Interviewer: The starting design is a 68-residue minibinder: KRDRDRTSERLDEIEEAFAEQFKELRKEAKEFRKKSKKNGSYRKEIERFKRRAEILYQQFLAALARNN

Its target is a macro domain-containing protein from Faecalibaculum: MITVLKGDLVGLGLDLVVNEANTELLPGAGICRRIFEAAGPGLVRACHEAGRREFGDVVITGGYNLDCARIVHAVTPLYMDGYRGEDEDLRACYWNSLCRAYDYLRMSGKERVTIGFPLLGSGVFGFELREAAWIARKTIDRLMRRYPEAKAIDIVMVAQNDAEYAVMKEAFR

The predicted pose of the binder on its target:
């Protein structure tokens, strides 16, 4: 099931929380800051030990003080001109995060798991919001068609503001 | 708590400043691509833009690192 809401991603008690990460896995602004603040300093150390990644990669950590089982650090591409594989890397963020949610579903023995996404690519990363929302929708649909078992993953798209909420509602209607 | 609040304000300021710089670089890239298509050579200028984008991103990460 896919749900769109405006709210606080870290306060929802989800199994997995997706972080809009940079290539160094450093605390940033926006939702990244909110996640690192909720998780506490152990997350900073875990991300430092994990090391540098490339756009489209995901890194899994525990939740630390954040109320979740896993944080999925999706290394979000910086949009520049659209000719450097930015869309492909953003698709990879969603695809790889959902693969990790499926891995957790299997390992946990749960019948269903929950994963929360911010609108990846927003803010400093520079994607147009409507385009970012459509990339998320199309990637989720493609994954669910390819892997019907992934329908046991409940997806929550969490908007930080009205502009994000509007494009998410449009894409996920 | 006070140090965390100051760090949060600095991270917001860093993101806003770099978001504006990335916006200007995107504008340049768009104008550059139009000119390069007319003049016939894209390869060297595309590589220069790629290096500029990478440098700006590394400066952004360095600013984050100094403020965490």
């Amino acid at each position: 099931m896919i749900t769109v809401l405006k709210g606080d991603l870290v306060g929802l008690g989800l199994d997995l929380v997706v972080n809009e990460a940079n290539t160094e896995l450093l605390p940033g602004a926006g939702i990244c800051r909110r996640i690192f603040e909720a998780a506490g300093p152990g997350l900073v150390r875990a991300c430092h030990e994990a090391g540098r990644r490339e756009f489209g990669d995901v890194v899994i950590t525990g939740g630390y003080n954040l109320d979740c089982a896993r944080i999925v650090h999706a290394v979000t591409p910086l949009y520049m001109d659209g000719y450097r594989g930015e869309d492909e890397d953003l698709r990879a963020c969603y695809w790889n995060s959902l693969c990790r949610a499926y891995d957790y579903l299997r390992m946990s023995g749960k019948e269903r798991v929950t994963i929360g996404f911010p609108l990846l690519g927003s803010g400093v990363f520079g994607f147009e919001l409507r385009e970012a929302a459509w990339i998320a929708r199309k990637t989720i649909d493609r994954l669910m068609r390819r892997y019907p078992e992934a329908k046991a993953i409940d997806i929550v798209m969490v908007a930080q503001n009205d502009a994000e909420y509007a494009v998410m509602k449009e894409a996920f209607r | 708590k006070r140090d965390r609040d100051r760090t949060s304000e600095r991270l917001d300021e860093i993101e806003e400043a770099f978001a504006e710089q990335f916006k200007e670089l995107r504008k340049e890239a768009k104008e550059f691509r139009k000119k390069s298509k007319k003049n016939g050579s894209y390869r060297k200028e595309i590589e220069r833009f790629k290096r500029r984008a990478e440098i700006l991103y590394q400066q952004f990460l360095a600013a984050l690192a100094r403020n965490n």

How does the binder sit?

Designer: Its two helices lie mostly across target loops. Binder E15, A19, F22 and F60 gather around target V124, while L25, F49 and A53 meet target M80. Binder R26 and Y57 hydrogen-bond to the backbone of target Y79 and T23, respectively. All structures and binding outcomes here are computed, not measured.

Interviewer: The starting design is our reference. What does R26D+Y57H+L61V+N68H do?

Designer: Computed binding goes down sharply, and no reliable pose emerges. Binder R26, Y57 and N68 all bond to target backbone in the reference, and L61 touches target N22 and E24. Shorter or differently shaped replacements may miss those partners.

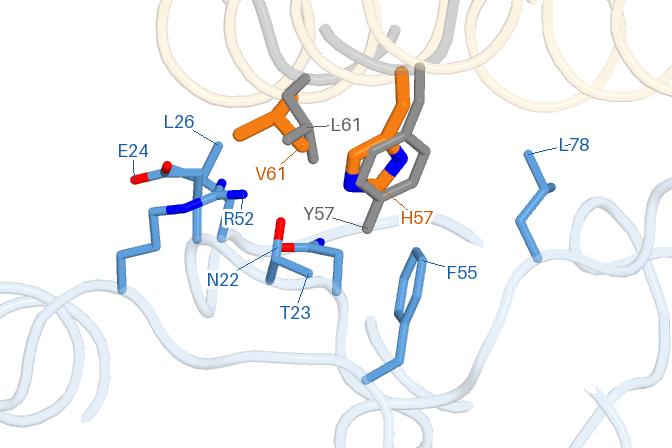
Y57H and L61V laid onto the reference pose near target T23, E24 and L78, with old side chains gray, new ones orange and target residues blue. Dashes in these pictures mark polar contacts in a single prediction; the text follows the consensus of the predictions, so the two can differ.

Interviewer: And S8D+D12W+A19V+F22L?

Designer: It underperforms in silico, although binder D8 gains a salt bridge to target R33 and W12 rests on target A29 and G30. Binder V19 keeps target V124, but L22 trades target L78 and V124 for M80. That shift may cost more than the additions return.

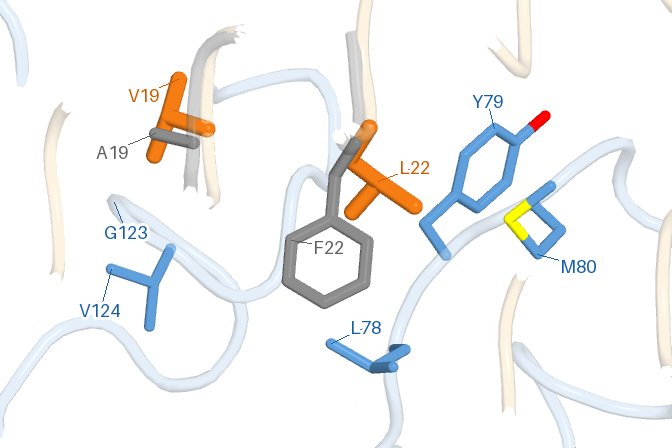
F22L and A19V beside target L78, M80 and V124.

Interviewer: What about D12E+E15R+A19L+F60M?

Designer: Computed binding goes down steeply, with no dependable placement. Binder E15, A19 and F60 all touch target V124 in the reference, so reshaping them together may spoil the fit around it.

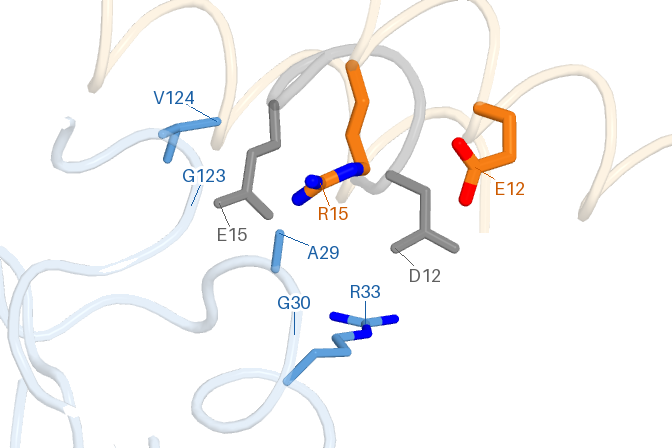
E15R and D12E near target A29, R33 and V124.

Interviewer: How does S8W+L61Q fare?

Designer: This mutant underperforms in silico. The binder's tryptophan spreads from target R33 onto P27, F36 and E37, and its glutamine adds a hydrogen bond to target T23. However, binder L64 and A65 lose target G28 and L26, perhaps offsetting those gains.

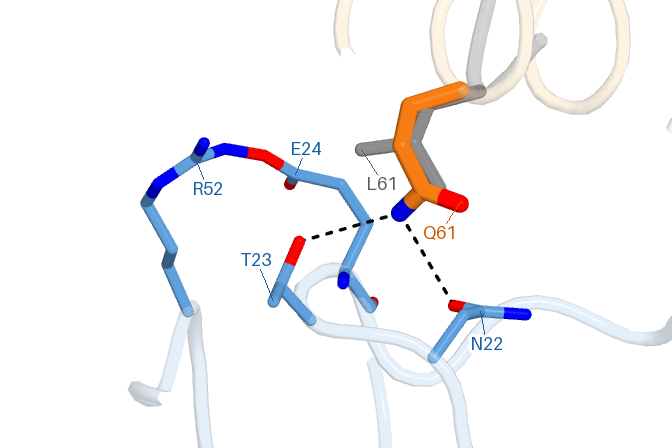
L61Q beside target N22, T23 and E24.

Interviewer: What happens with L11I+A65R?

Designer: Computed binding goes up, and this becomes the reference. Binder I11 covers target A29 as well as G28. Binder R65 keeps target L26 and adds a salt bridge to the acidic E24. Binder L61 and L64 also settle against target L26, and E15 bonds to the backbone of target A29. Closer packing and charge pairing may both contribute.

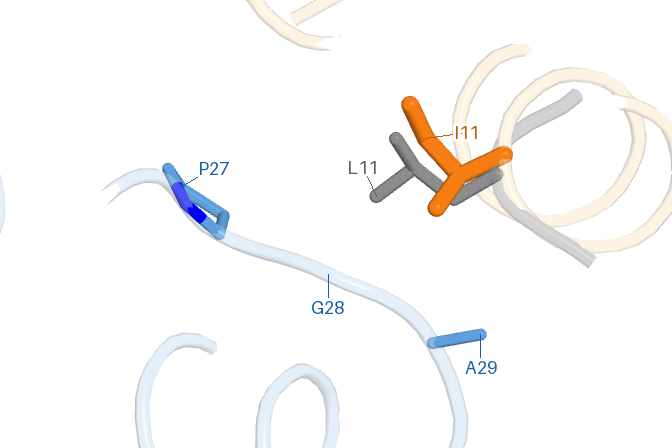
L11I beside target P27, G28 and A29.

Interviewer: On that background, L25R+A29L+R33E+L61E?

Designer: It underperforms in silico, and the pose shifts. Binder R25 gives up the leucine's hydrophobic contact with target M80. Binder E61 pairs with target R52 but sits near target E24, where like charges may repel. Binder L29 meets target D81, while E33 retains a hydrogen bond to target Y83.

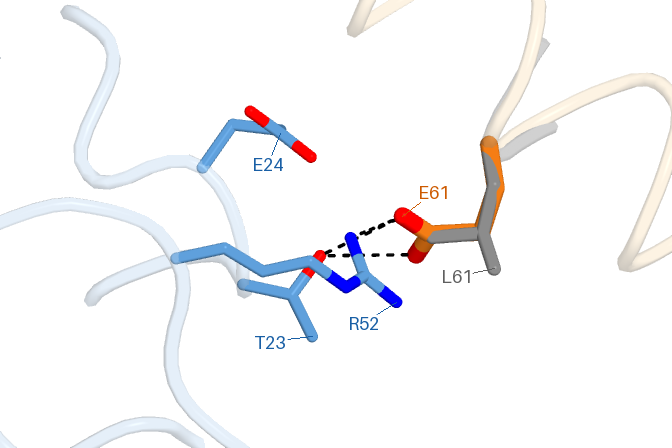
L61E near target T23, E24 and R52, with the old binder laid onto the new pose.

Interviewer: What comes of E15Y+L64H?

Designer: Computed binding goes down a long way. Binder Y15 swaps the backbone bond to target A29 for a bond to target N22, and H64 bonds to the backbone of target P27. Meanwhile binder F22 and F60 lose target V124, suggesting that the bulky tyrosine crowds this patch.

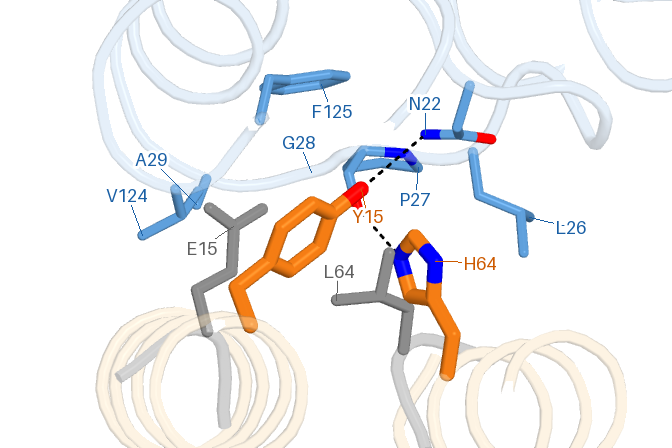
E15Y and L64H among target N22, P27, A29 and V124.

Interviewer: And S8R+A19S+E54F+L61A?

Designer: It underperforms heavily in silico and finds no convincing pose. Binder R8 could repel target R33, which the serine bonds to, while alanine at 61 offers less surface to target N22, E24 and L26. Neither explanation is tested separately.

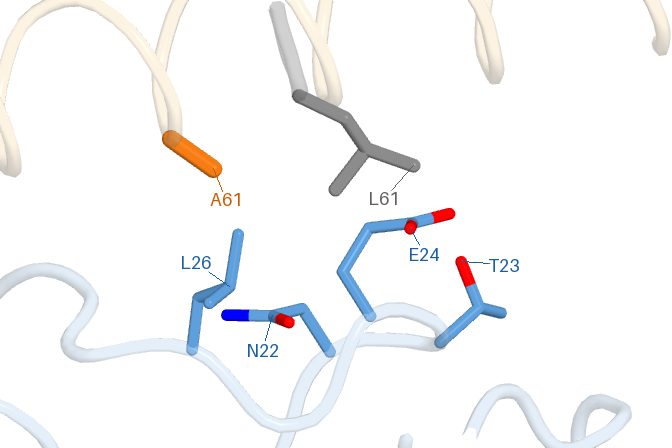
L61A near target N22, E24 and L26.

Interviewer: How about I11L+E15Q+R26A+Y57F?

Designer: Computed binding goes down drastically, leaving the pose uncertain. Alanine cannot reproduce binder R26's reach to the backbone of target Y79, and phenylalanine lacks the hydroxyl that Y57 can offer target T23. Losing those anchors is a plausible cause.

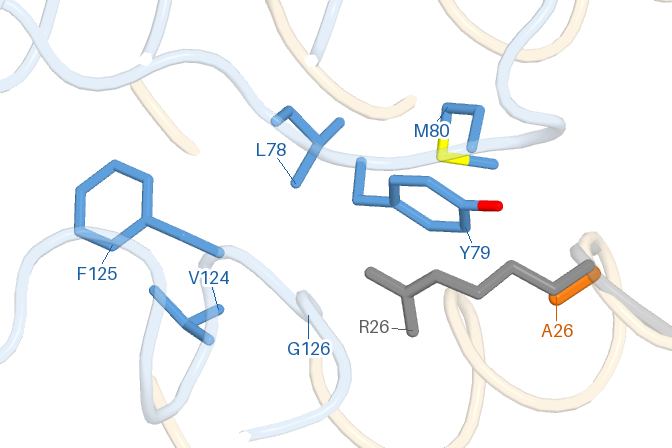
R26A laid onto the reference pose near target Y79, M80 and G126.

Interviewer: What does F22L+A53I give?

Designer: The pair underperforms in silico. Binder L22 only grazes target L78 and V124, which the phenylalanine rests against, although binder F18 moves in. Binder I53 keeps target M80, but L25 loses it, and binder A19 and F60 lose target V124. The hydrophobic cluster seems to loosen.

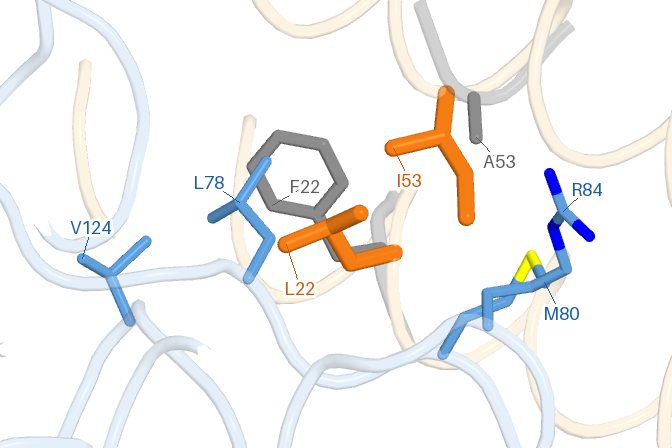
F22L and A53I around target L78, M80 and V124.

Interviewer: And E15T+R65A?

Designer: Computed binding stays about level, so the reference stands. Binder T15 still touches target A29 and V124, and A65 still touches target L26. The backbone bond to target A29 and salt bridge to target E24 both vanish, so neither appears essential.

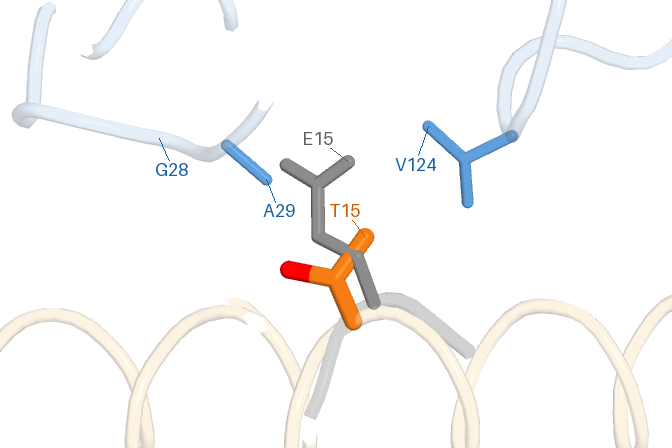
E15T beside target G28, A29 and V124.

Interviewer: What about F22L+L61Q?

Designer: It underperforms in silico by a wide margin. Binder L22 again scarcely reaches target L78 and V124. Binder Q61 bonds to target T23 but gives up target N22 and L26. The polar bond apparently cannot make up for thinner packing at both places.

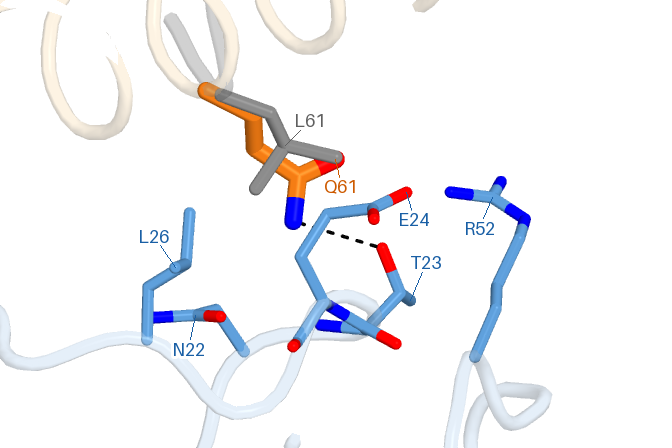
L61Q among target N22, T23, E24 and L26.

Interviewer: How does R26D+A29S+F49L+A53M compare?

Designer: Computed binding goes down substantially. Binder D26 loses the backbone bond to target Y79 and brings a negative charge near target D81, while L49 loses target M80 and D81. Binder S29 bonds to target D81 and M53 keeps target M80, but the overall hold on this loop looks weaker.

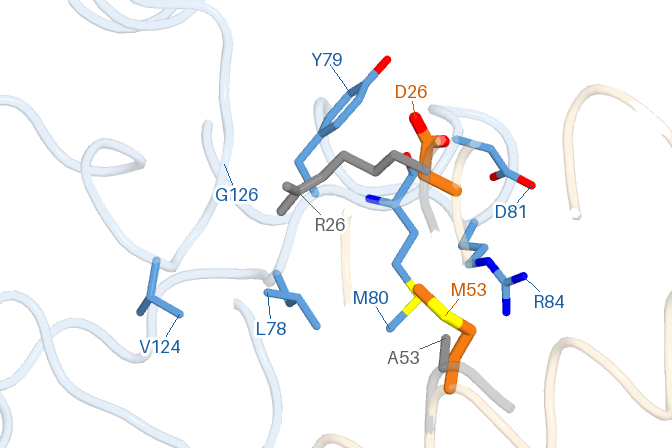
R26D and A53M near target Y79, M80 and D81.

Interviewer: What follows from A53Q+F60S?

Designer: A large shortfall: it underperforms in silico. Binder Q53 leaves target M80 and bonds to target R84 and the Y79 backbone. The small, polar S60 loses target V124, as does binder E15. New hydrogen bonds seem a poor exchange for this hydrophobic cover.

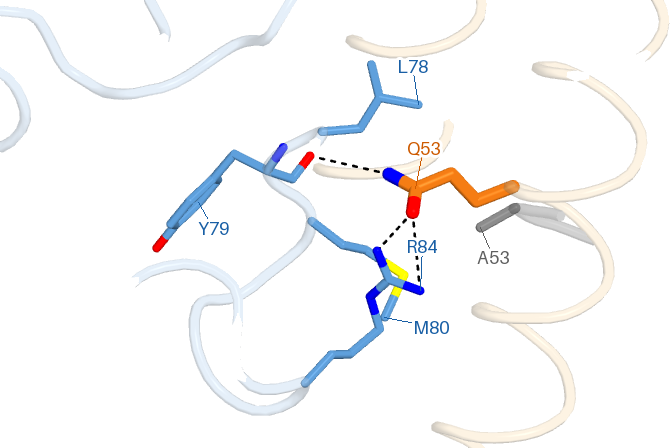
A53Q among target L78, Y79, M80 and R84.

Interviewer: And D12E+A19M+F22M+R33Y?

Designer: This mutant outperforms the reference in silico and replaces it. Binder M19 extends across target G123 and V124. Binder M22 keeps target L78 while letting go of V124, and binder F18 touches both. Binder Y33 lies against target D81 and Y83, its hydrogen bond moving from Y83 to D81. Binder E12, like the aspartate, hardly meets the target. Flexible methionines may fill the hydrophobic patch well, but no change can be credited individually.

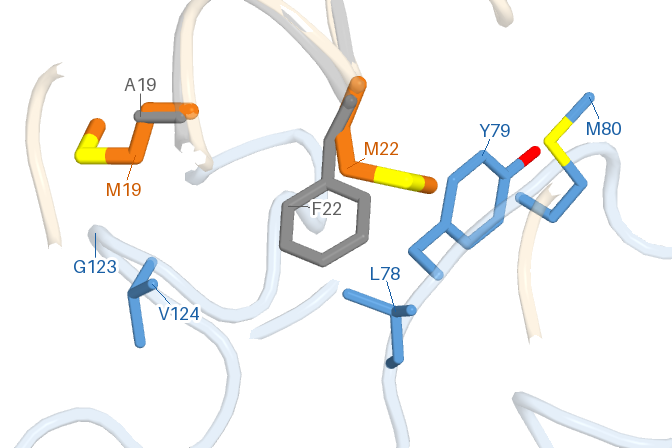
F22M and A19M beside target L78, G123 and V124.

Interviewer: What does K1H+K50L do from there?

Designer: Computed binding is essentially unchanged, and the reference stays. Binder position 1 has no lasting target contact either way. Binder L50 touches target R84 as the lysine does, so removing a positive charge there brings no evident benefit.

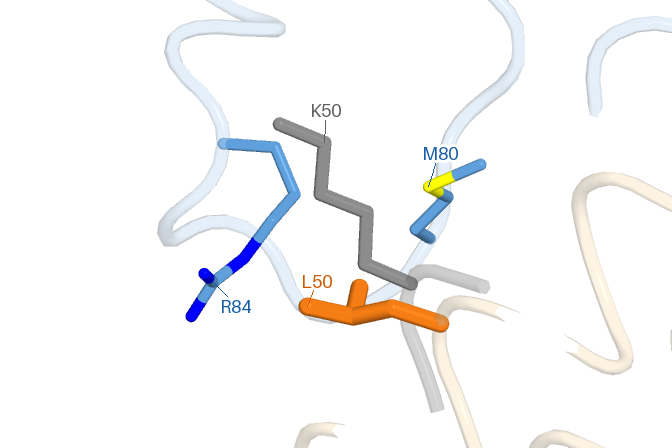
K50L near target M80 and R84.

Interviewer: Which design comes out best overall?

Designer: The one carrying L11I+A65R and D12E+A19M+F22M+R33Y. It far outperforms the start in silico, with a confidently predicted interface. Its sequence is: KRDRDRTSERIEEIEEAFMEQMKELRKEAKEFYKKSKKNGSYRKEIERFKRRAEILYQQFLAALRRNN

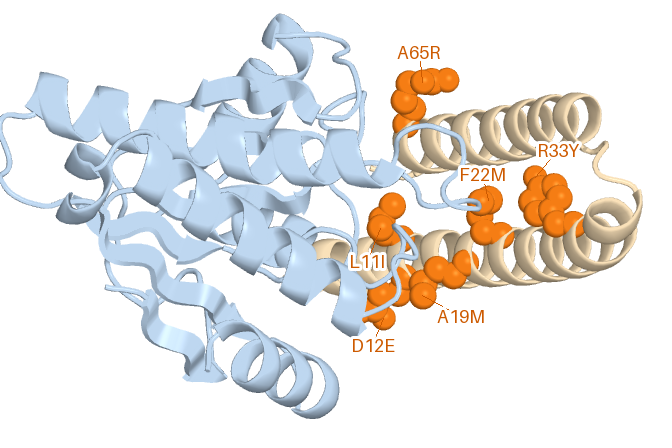
The final complex, with the target pale blue, the binder pale orange and side chains that differ from the start as orange spheres.

Interviewer: What does this target want from a binder?

Designer: The predictions favor hydrophobic cover for its loops: binder F18, M19, M22 and F60 around target L78 and V124, and binder L25, F49 and a small A53 against target M80. Binder I11 suits target G28 and A29, L61 suits target N22 and E24, and Y33 suits target D81 and Y83. They also favor keeping the long R26 and aromatic Y57, which bond to target backbone. Binder R65's salt bridge appears optional, and position 15 accepts glutamate or threonine.

Since changes always come in groups, the warnings are inferences. The predictions discourage leucine at binder position 22, bulky residues at 15 or 53, short residues at 26, and small or polar replacements at 60 and 61. Above all, they disfavor adding hydrogen bonds at the expense of hydrophobic packing.